Mutants of a minibinder against antibiotic biosynthesis monooxygenase

The target was antibiotic biosynthesis monooxygenase from Alphaproteobacteria.

Target sequence: MPLTLLVLIPAKPGQGDALGEALKGLVAPTRAEAGNISYDAHRSNDNPDLFMMYETWESQAALDSHFQQPHMQAAMARLPELVEGELKLQGFTKIS

Starting binder sequence: GSMTKEELRRRFREYMRELLREQRRIFDENPGMSEEELLAVASAYLKLVREEFSDVSGYDGYRIMFSAAMMLFAGVVEYLEERAARQ

This is the structural model for those sequences.
């Protein structure tokens, strides 16, 4: 069953540009993964330290594989220095 | 599968507390590990999280995996910073 995710990612104060570059670096490699349908990085217009990932995946198995990819592991090594607190994740079912 | 969100959060916190302690113990017992080897340990532990919470799927499963990854890799960064400060 396809999964639709909205992930809000707050940067630490002053780390917005660095977080943006890190998230942008994930886009092309993630879109090349088997089972990724979409992977789009966004920056809030009202809060330059707030980002949102819009992701769609073919299955839970595709998401599990995503966490094992070298590009994701490299990003996970950097994100704790860049991200403030916990990520907010919401799931959606496409209705159209 | 009818575990409440509060029960799942408590289960996750308790499991991660022990897992992060084990990760740090491995780092302390193997002081010559490279950054790549430390990251490989975190990756292996993330697979254990998937197995431990195999009964949790969908968006709750994804949330668990994302949170666990952030915690495990934050542990790597913390260890590297402490190691650099000692030199």
């Amino acid at each position: 069953m396809p999964l639709t995710l909205l992930v809000l990612i707050p940067a630490k104060p002053g780390q917005g540009d660095a977080l943006g570059e890190a998230l942008k670096g994930l886009v092309a490699p993630t879109r090349a993964e088997a089972g990724n349908i979409s992977y789009d990085a966004h920056r809030s217009n009202d809060n330059p330290d707030l980002f949102m990932m819009y992701e769609t995946w073919e299955s839970q198995a595709a998401l599990d594989s995503h966490f094992q990819q070298p590009h994701m592991q490299a990003a996970m090594a950097r994100l704790p220095e860049l991200v403030e607190g916990e990520l907010k994740l919401q799931g959606f079912t496409k209705i159209s | 599968g009818s575990m409440t969100k509060e029960e799942l959060r408590r289960r996750f916190r308790e499991y991660m507390r022990e897992l992060l302690r084990e990760q740090r113990r491995i780092f302390d017992e193997n002081p010559g590990m490279s950054e790549e080897e430390l990251l490989a340990v975190a990756s292996a532990y993330l697979k254990l999280v998937r197995e431990e919470f195999s009964d949790v799927s969908g968006y709750d499963g994804y949330r668990i995996m994302f949170s666990a990854a952030m915690m495990l890799f934050a542990g790597v960064v913390e260890y590297l910073e402490e190691r650099a400060a000692r030199q």

None of these binders was made or assayed; all structures and effects on binding are computed predictions.

1. Phe66→Tyr, in helix 3 of the binder, was predicted to leave the stability of the complex about unchanged. Phenylalanine lay against target Phe67, Met76 and Leu87, and tyrosine kept these partners while adding Met72 and Leu89. Binder Ala69, Met70 and Phe73 each lost a contact, which may have offset the gain. The starting sequence remained the best design so far.

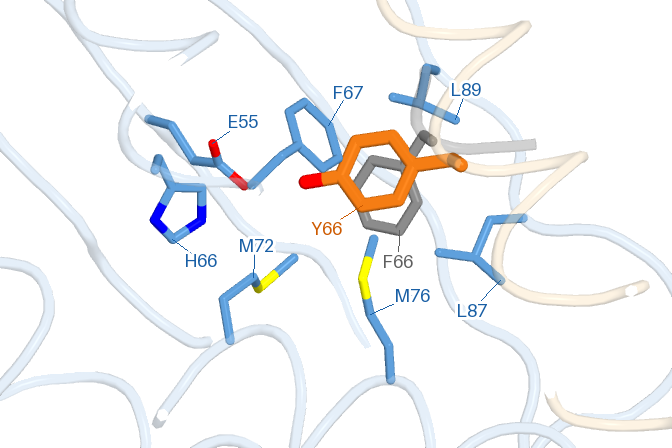
Binder Phe66→Tyr, with the old side chain in gray, the new one in orange and target residues, including Phe67, Met76 and Leu87, in blue. Dashes in these pictures mark polar contacts in a single prediction; the text counts only contacts that most of the models share.

2. Tyr59→Gln and Phe73→Gly, both in helix 3, were together predicted to stabilize the complex greatly. Tyr59 had touched target Leu3, Leu5 and Gly91 and hydrogen-bonded to the backbone of Thr4 and Phe92. Glutamine instead lay along target Leu89, Gln90 and Gly91, bonding to the Gly91 backbone. Glycine gave up the ring's packing against target Gln73, Met76 and Ala77, perhaps relieving crowding. The two effects could not be separated here, and both edits entered the best design so far.

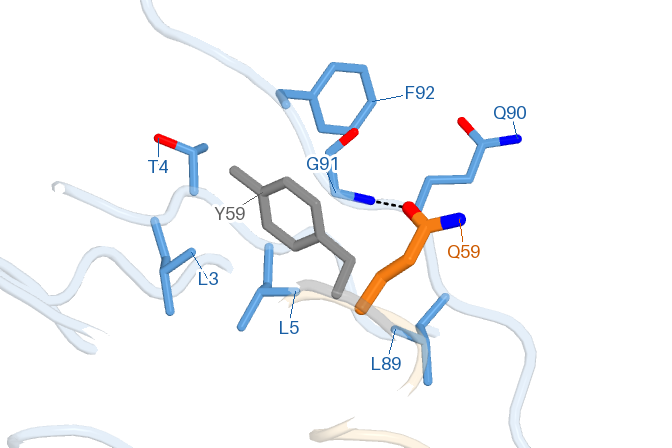
Binder Tyr59→Gln, shown with target Leu3, Leu5, Leu89, Gln90 and Gly91.

3. With Leu39→Tyr and Leu46→Val in helix 2, the mutant was expected to be a much weaker binder than the best design so far. Position 39 moved from target Met76 and Ala77 to Gln73 and Ala74, and position 46 from target Met76 to Phe67 and Gln68. The binder shifted on the target, and its Gly58 and Gln59 lost their hydrogen bonds. One or both leucines may have helped to set its orientation, and both were retained.

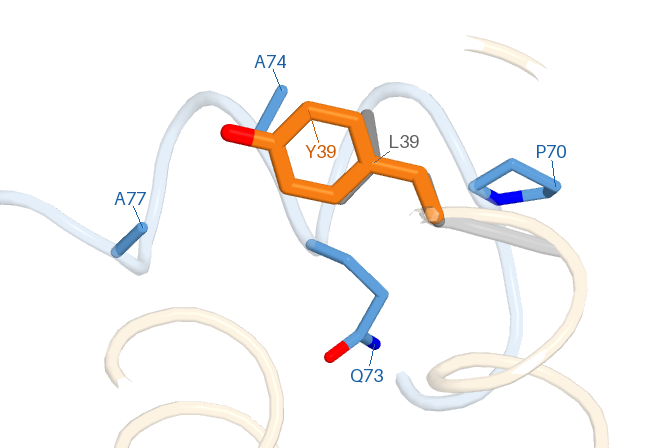
Binder Leu39→Tyr near target Gln73, Ala74 and Ala77, with the old binder superimposed on the new pose.

4. Leu72→Ile, in helix 3, was predicted to destabilize the complex and was not kept. Leucine had only grazed target Met76. Isoleucine packed against it, but binder Ala69 lost its own contact with that methionine. The exchange may have been a poor one, or a side chain branched close to the backbone may have suited the helix less well.

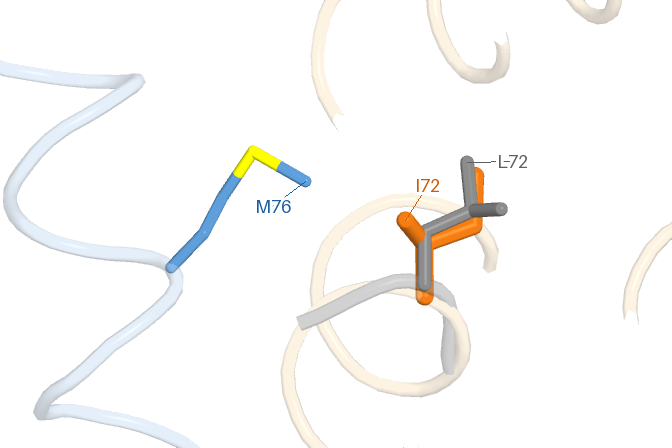
Binder Leu72→Ile beside target Met76.

5. The helix 3 edit Tyr62→Ala was expected to give a stronger binder. Tyrosine had contacted target Leu5, Val7, Glu55, Leu63, Phe67 and Leu89, with a hydrogen bond to Glu55, whereas alanine reached only Leu5 and Leu89. However, binder Phe66, Ala69 and Met70 gained contacts with target Leu89, Phe67 and Leu87, respectively. Removing the ring plausibly let the helix settle better onto this hydrophobic surface. The mutant became the best design so far.

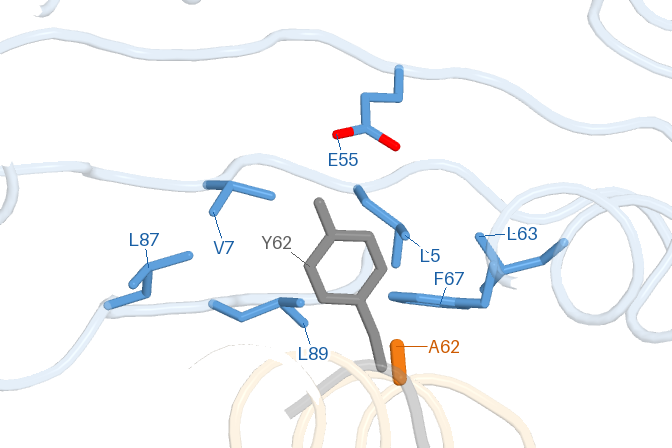
Binder Tyr62→Ala among target Leu5, Val7, Glu55, Phe67 and Leu89.

6. Phe66→Arg was predicted to destabilize the complex severely and was rejected. Arginine preserved the contacts with target Phe67 and Leu89, reached Val7 and formed a salt bridge with Glu55. These surroundings were mostly nonpolar, so the cost of stripping water from a charged group probably exceeded what the salt bridge returned.

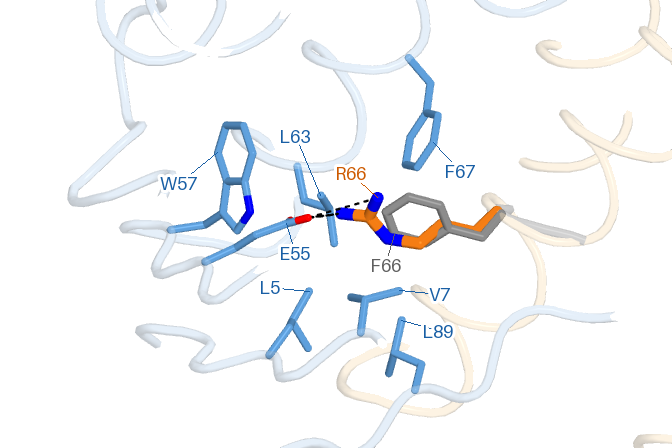
Binder Phe66→Arg with target Val7, Glu55, Phe67 and Leu89.

7. A mutant combining Arg13→Lys in helix 1 with Phe66→Ser was expected to bind about as well as the best design so far. Arg13 had been marginally in reach of target Glu86, and lysine made no lasting contact. Serine only brushed target Phe67, Leu87 and Leu89, and binder Ala69 parted from Phe67. The ring at position 66 thus appeared dispensable, although compensation between the edits could not be excluded. Neither was adopted.

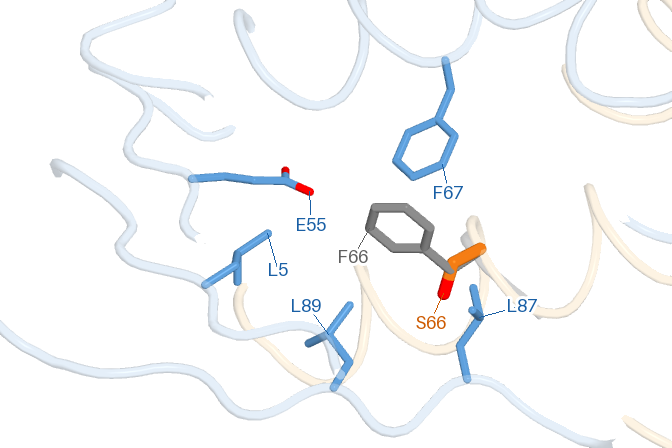
Binder Phe66→Ser facing target Phe67, Leu87 and Leu89.

8. A far weaker binder was expected from Gly73→Glu in helix 3. Glycine had scarcely met target Met76 and Pro80, while glutamate hydrogen-bonded to target Gln73 and packed against Met76 and Ala77. Meanwhile, binder Ser43, Leu46 and Ala69 lost contacts with target Gln73, Met76 and Phe67, respectively. The added side chain seemed to hold the neighboring surfaces apart, and glycine was retained.

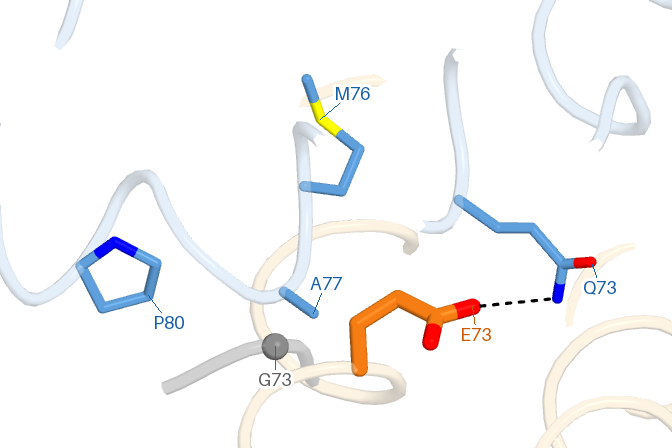
Binder Gly73→Glu opposite target Gln73, Met76, Ala77 and Pro80.

9. Phe66→Val made no appreciable difference to the predicted stability of the complex. Valine stayed against target Phe67 and exchanged Leu89 for Leu87, while binder Ala69 lost its contact with Phe67. A smaller hydrophobic side chain apparently served about as well as the ring, and the best design so far was unchanged.

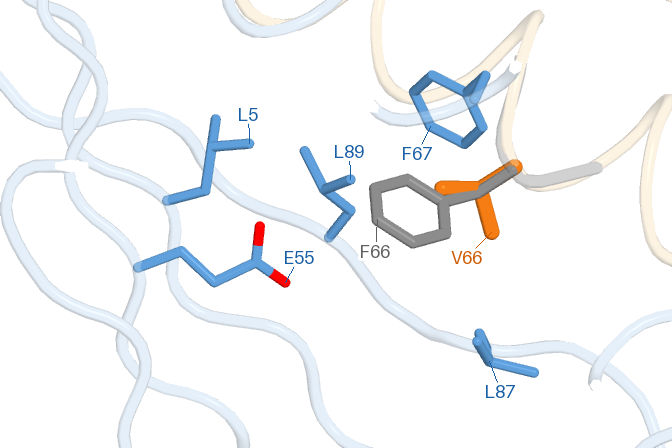
Binder Phe66→Val beside target Phe67, Leu87 and Leu89.

10. Gly58→Tyr, in the loop before helix 3, and Ala74→Leu, within that helix, were jointly predicted to destabilize the complex. Tyrosine packed against target Leu3, Leu5 and Gly91 and bonded to the backbone of Thr4 and Phe92. However, the hydrogen bonds from binder position 58 to target Gln60 and from binder Gln59 to target Gly91 disappeared. Leucine, like alanine, touched only target Pro80. The lost bonds offered a possible explanation, but neither edit was tested alone, and both were dropped.

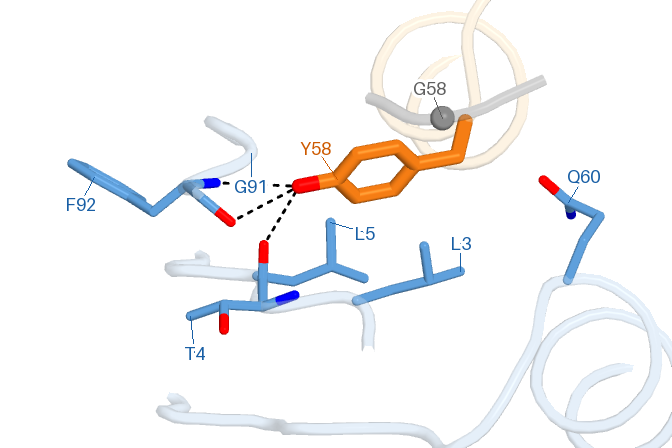
Binder Gly58→Tyr with target Leu3, Thr4, Leu5, Gln60, Gly91 and Phe92.

11. Phe66→Tyr, now made alongside binder Gln59, Ala62 and Gly73, was expected to yield neither a stronger nor a weaker binder. Tyrosine retained target Phe67 and Leu89, added Leu87 and hydrogen-bonded to Glu55. The new bond may only have repaid the cost of burying the hydroxyl group. Phenylalanine stayed in place.

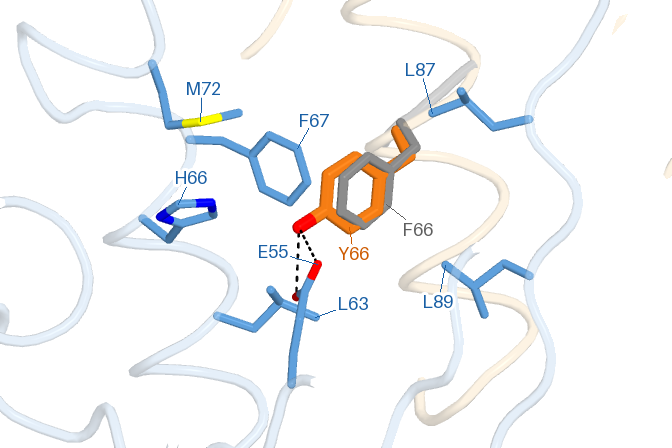
Binder Phe66→Tyr near target Glu55, Phe67, Leu87 and Leu89.

12. Pairing Leu46→Gly in helix 2 with Arg63→Val in helix 3 was predicted to destabilize the complex markedly. Glycine lost the leucine's packing against target Phe67 and Met76 and hardly reached Gln68. Valine still touched target Leu89 but lacked the arginine's hydrogen bond to its backbone. Either loss could have mattered, as could the lower helix propensity of both new residues. The pair was discarded.

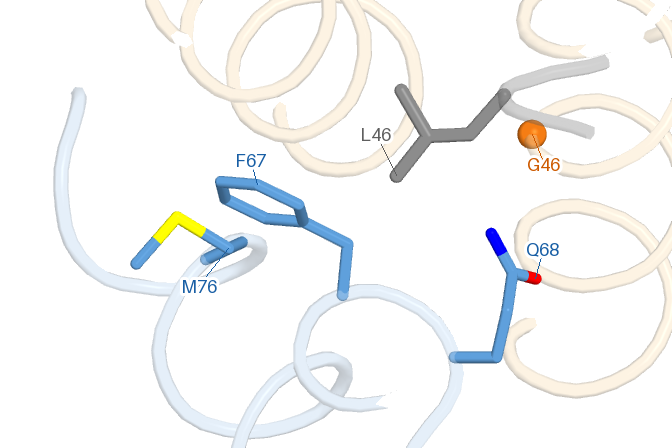
Binder Leu46→Gly with target Phe67, Gln68 and Met76.

13. For Leu39→Ile in helix 2, predicted binding was comparable to that of the best design so far. Isoleucine kept target Ala77 and traded Met76 for Gln73, and binder Lys47 gained a contact with target Gln68. The site seemed to tolerate a differently shaped aliphatic residue of the same size, but the edit was not carried forward.

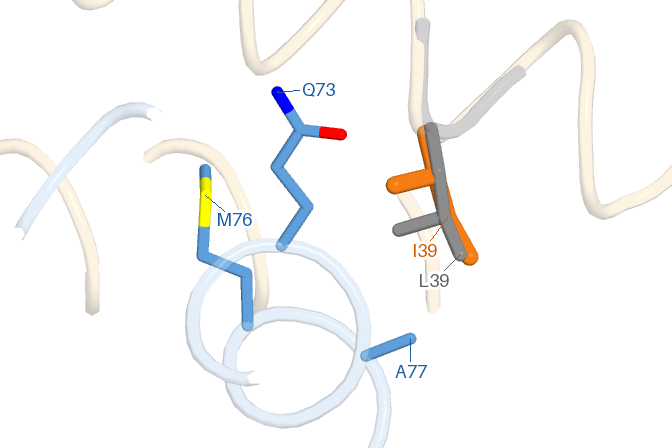
Binder Leu39→Ile alongside target Gln73, Met76 and Ala77.

14. The Phe66→Pro mutant was expected to be a much weaker binder and was set aside. Proline touched target Phe67 and Leu89 as phenylalanine had, but binder Leu39 and Leu46 lost packing contacts, and Gly58 lost its hydrogen bond to target Gln60. Proline lacks the amide hydrogen needed within a helix, so distortion of helix 3 was a likely cause.

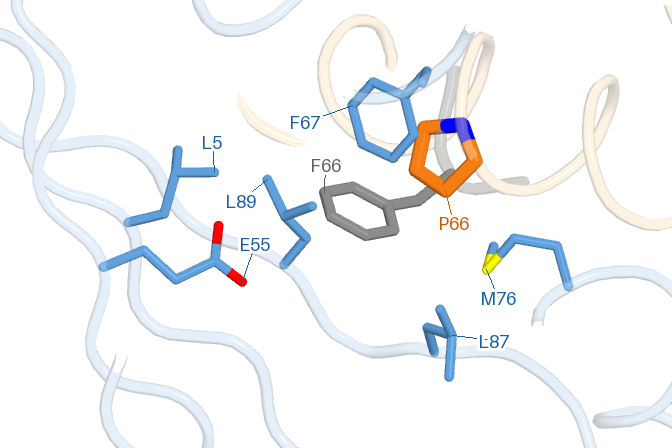
Binder Phe66→Pro with target Phe67, Met76, Leu87 and Leu89.

15. Val77→Met, farther along helix 3, was predicted to destabilize the complex substantially. Valine had rested against target Ala77 and Glu81. Methionine kept only Ala77, and binder Leu46 separated from target Met76. A compact side chain may have fitted better than a long, flexible one, although these modest changes did not fully explain so large an effect. Valine was kept.

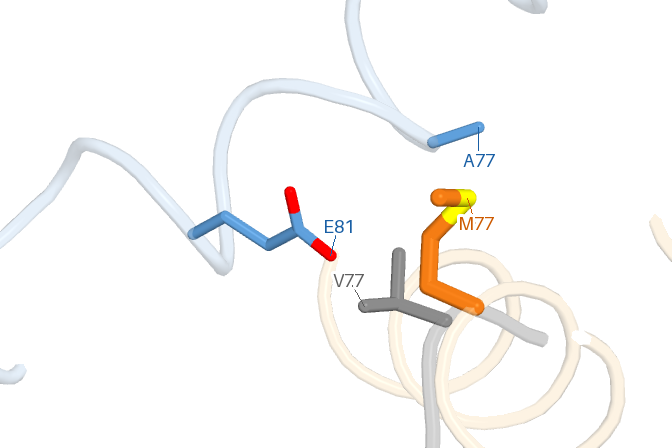
Binder Val77→Met beside target Ala77 and Glu81.

16. Gly73→Phe, which restored the starting residue, was expected to produce a far weaker binder. The ring packed against target Met76 and Ala77, but binder Ser43, Leu46 and Met70 lost contacts with target Gln73, Met76 and Pro80, respectively. Since glutamate had fared similarly, bulk was the likelier problem than charge. The result also suggested that glycine had contributed to the gain in mutant 2, and it remained in place.

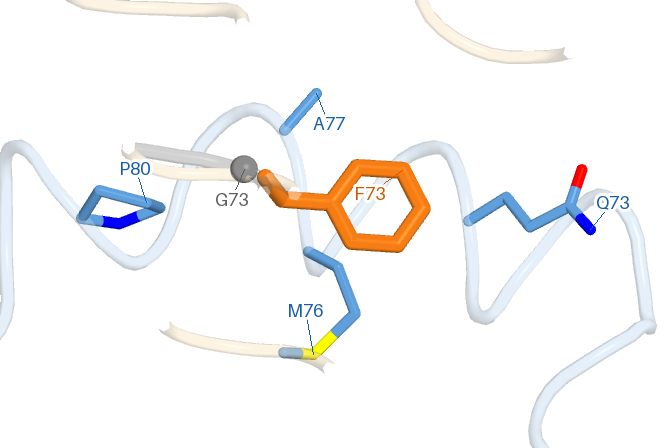
Binder Gly73→Phe opposite target Gln73, Met76, Ala77 and Pro80.

17. Together, the helix 3 edits Ala62→Asp and Glu81→Ser were predicted to destabilize the complex greatly. Aspartate kept target Leu89 and hydrogen-bonded to Gln60, but it lost Leu5 and lay near the negative charge of target Asp64. Binder Gly58 also lost its bond to Gln60. Serine removed a possible repulsion from the target's own Glu81 and formed no persistent contact. Aspartate seemed the more probable cause, though it was not tested alone. Neither edit was kept.

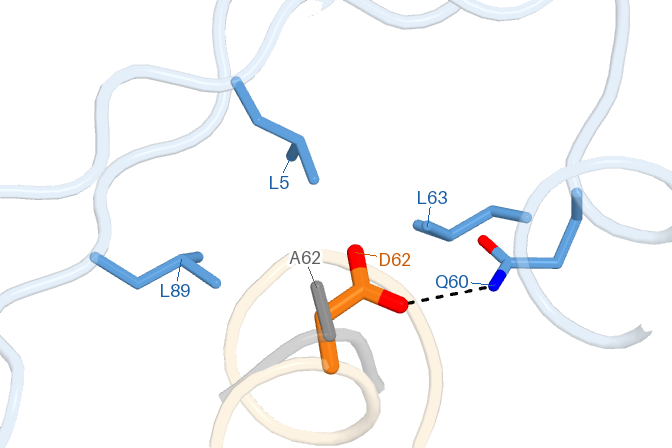
Binder Ala62→Asp among target Leu5, Gln60, Leu63 and Leu89.

18. With Ala42→Tyr in helix 2, a much weaker binder was expected. Alanine had sat just within reach of target Met76, whereas tyrosine lay against target Gln73. The neighboring binder residues Leu39, Ser43 and Leu46 all lost contacts with that target helix, suggesting that the ring was too large for the space. The edit was rejected.

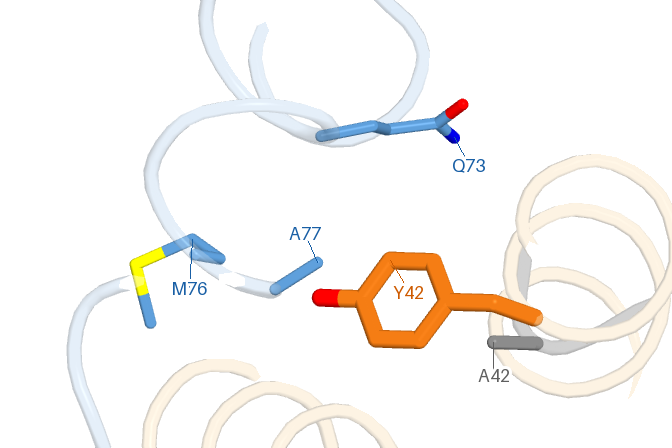
Binder Ala42→Tyr near target Gln73, Met76 and Ala77.

19. Ala69→Phe, in helix 3, was predicted to stabilize the complex. Alanine had touched target Phe67 and Met76, and phenylalanine kept both while extending to Met72, Ala75 and Leu79. Binder Ala42 replaced Leu46 against target Met76, and binder Ala74 lost target Pro80. The ring probably filled a hydrophobic hollow that a methyl group had left largely empty. This mutant became the best design so far.

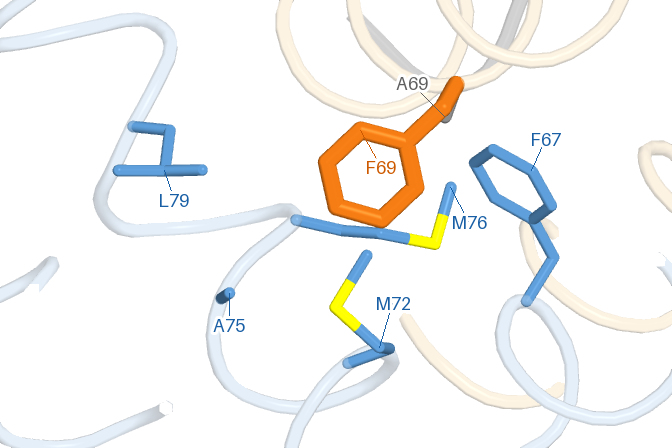
Binder Ala69→Phe among target Phe67, Met72, Ala75, Met76 and Leu79.

The best design overall was mutant 19, which carried Tyr59→Gln, Tyr62→Ala, Ala69→Phe and Phe73→Gly. It was expected to be a much stronger binder than the starting design, and its interface was modelled with confidence.

Final binder sequence: GSMTKEELRRRFREYMRELLREQRRIFDENPGMSEEELLAVASAYLKLVREEFSDVSGQDGARIMFSAFMMLGAGVVEYLEERAARQ

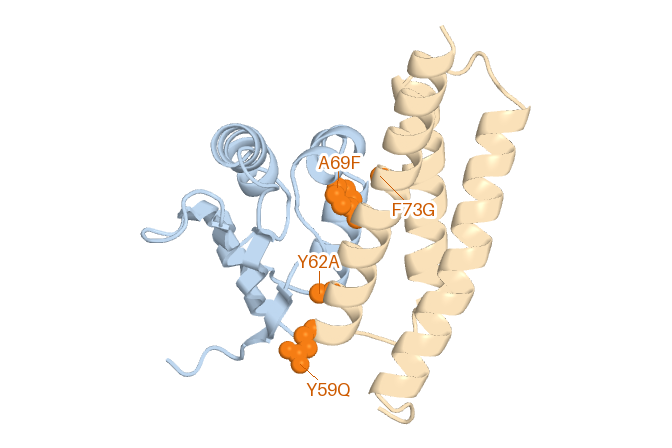
The whole final complex, with the target in pale blue, the binder in pale orange and the side chains that differ from the start as orange spheres.

The predictions favored a largely hydrophobic face on binder helix 3, with bulk placed selectively. An aromatic ring suited position 69, against target Phe67, Met72, Met76 and Leu79, whereas alanine suited position 62, glycine 73 and compact valine 77. Binder Met65 and Met70 extended this face but were never varied. Position 66 accepted phenylalanine, tyrosine, valine and, in a double mutant, serine. On helix 2, the favored residues were leucine or isoleucine at 39, alanine at 42 and probably leucine at 46.

Polar contacts accompanied this packing, although their separate contributions were not established. Binder Arg50 formed a salt bridge with target Asp64, the Gly58 backbone bonded to target Gln60, and binder Gln59 and Arg63 bonded to the target backbone at Gly91 and Leu89. The predictions disfavored large side chains at binder positions 42 and 73, arginine or proline at 66, isoleucine at 72, methionine at 77 and probably a negative charge at 62. Added contacts at one position often brought no predicted benefit when neighboring residues lost theirs.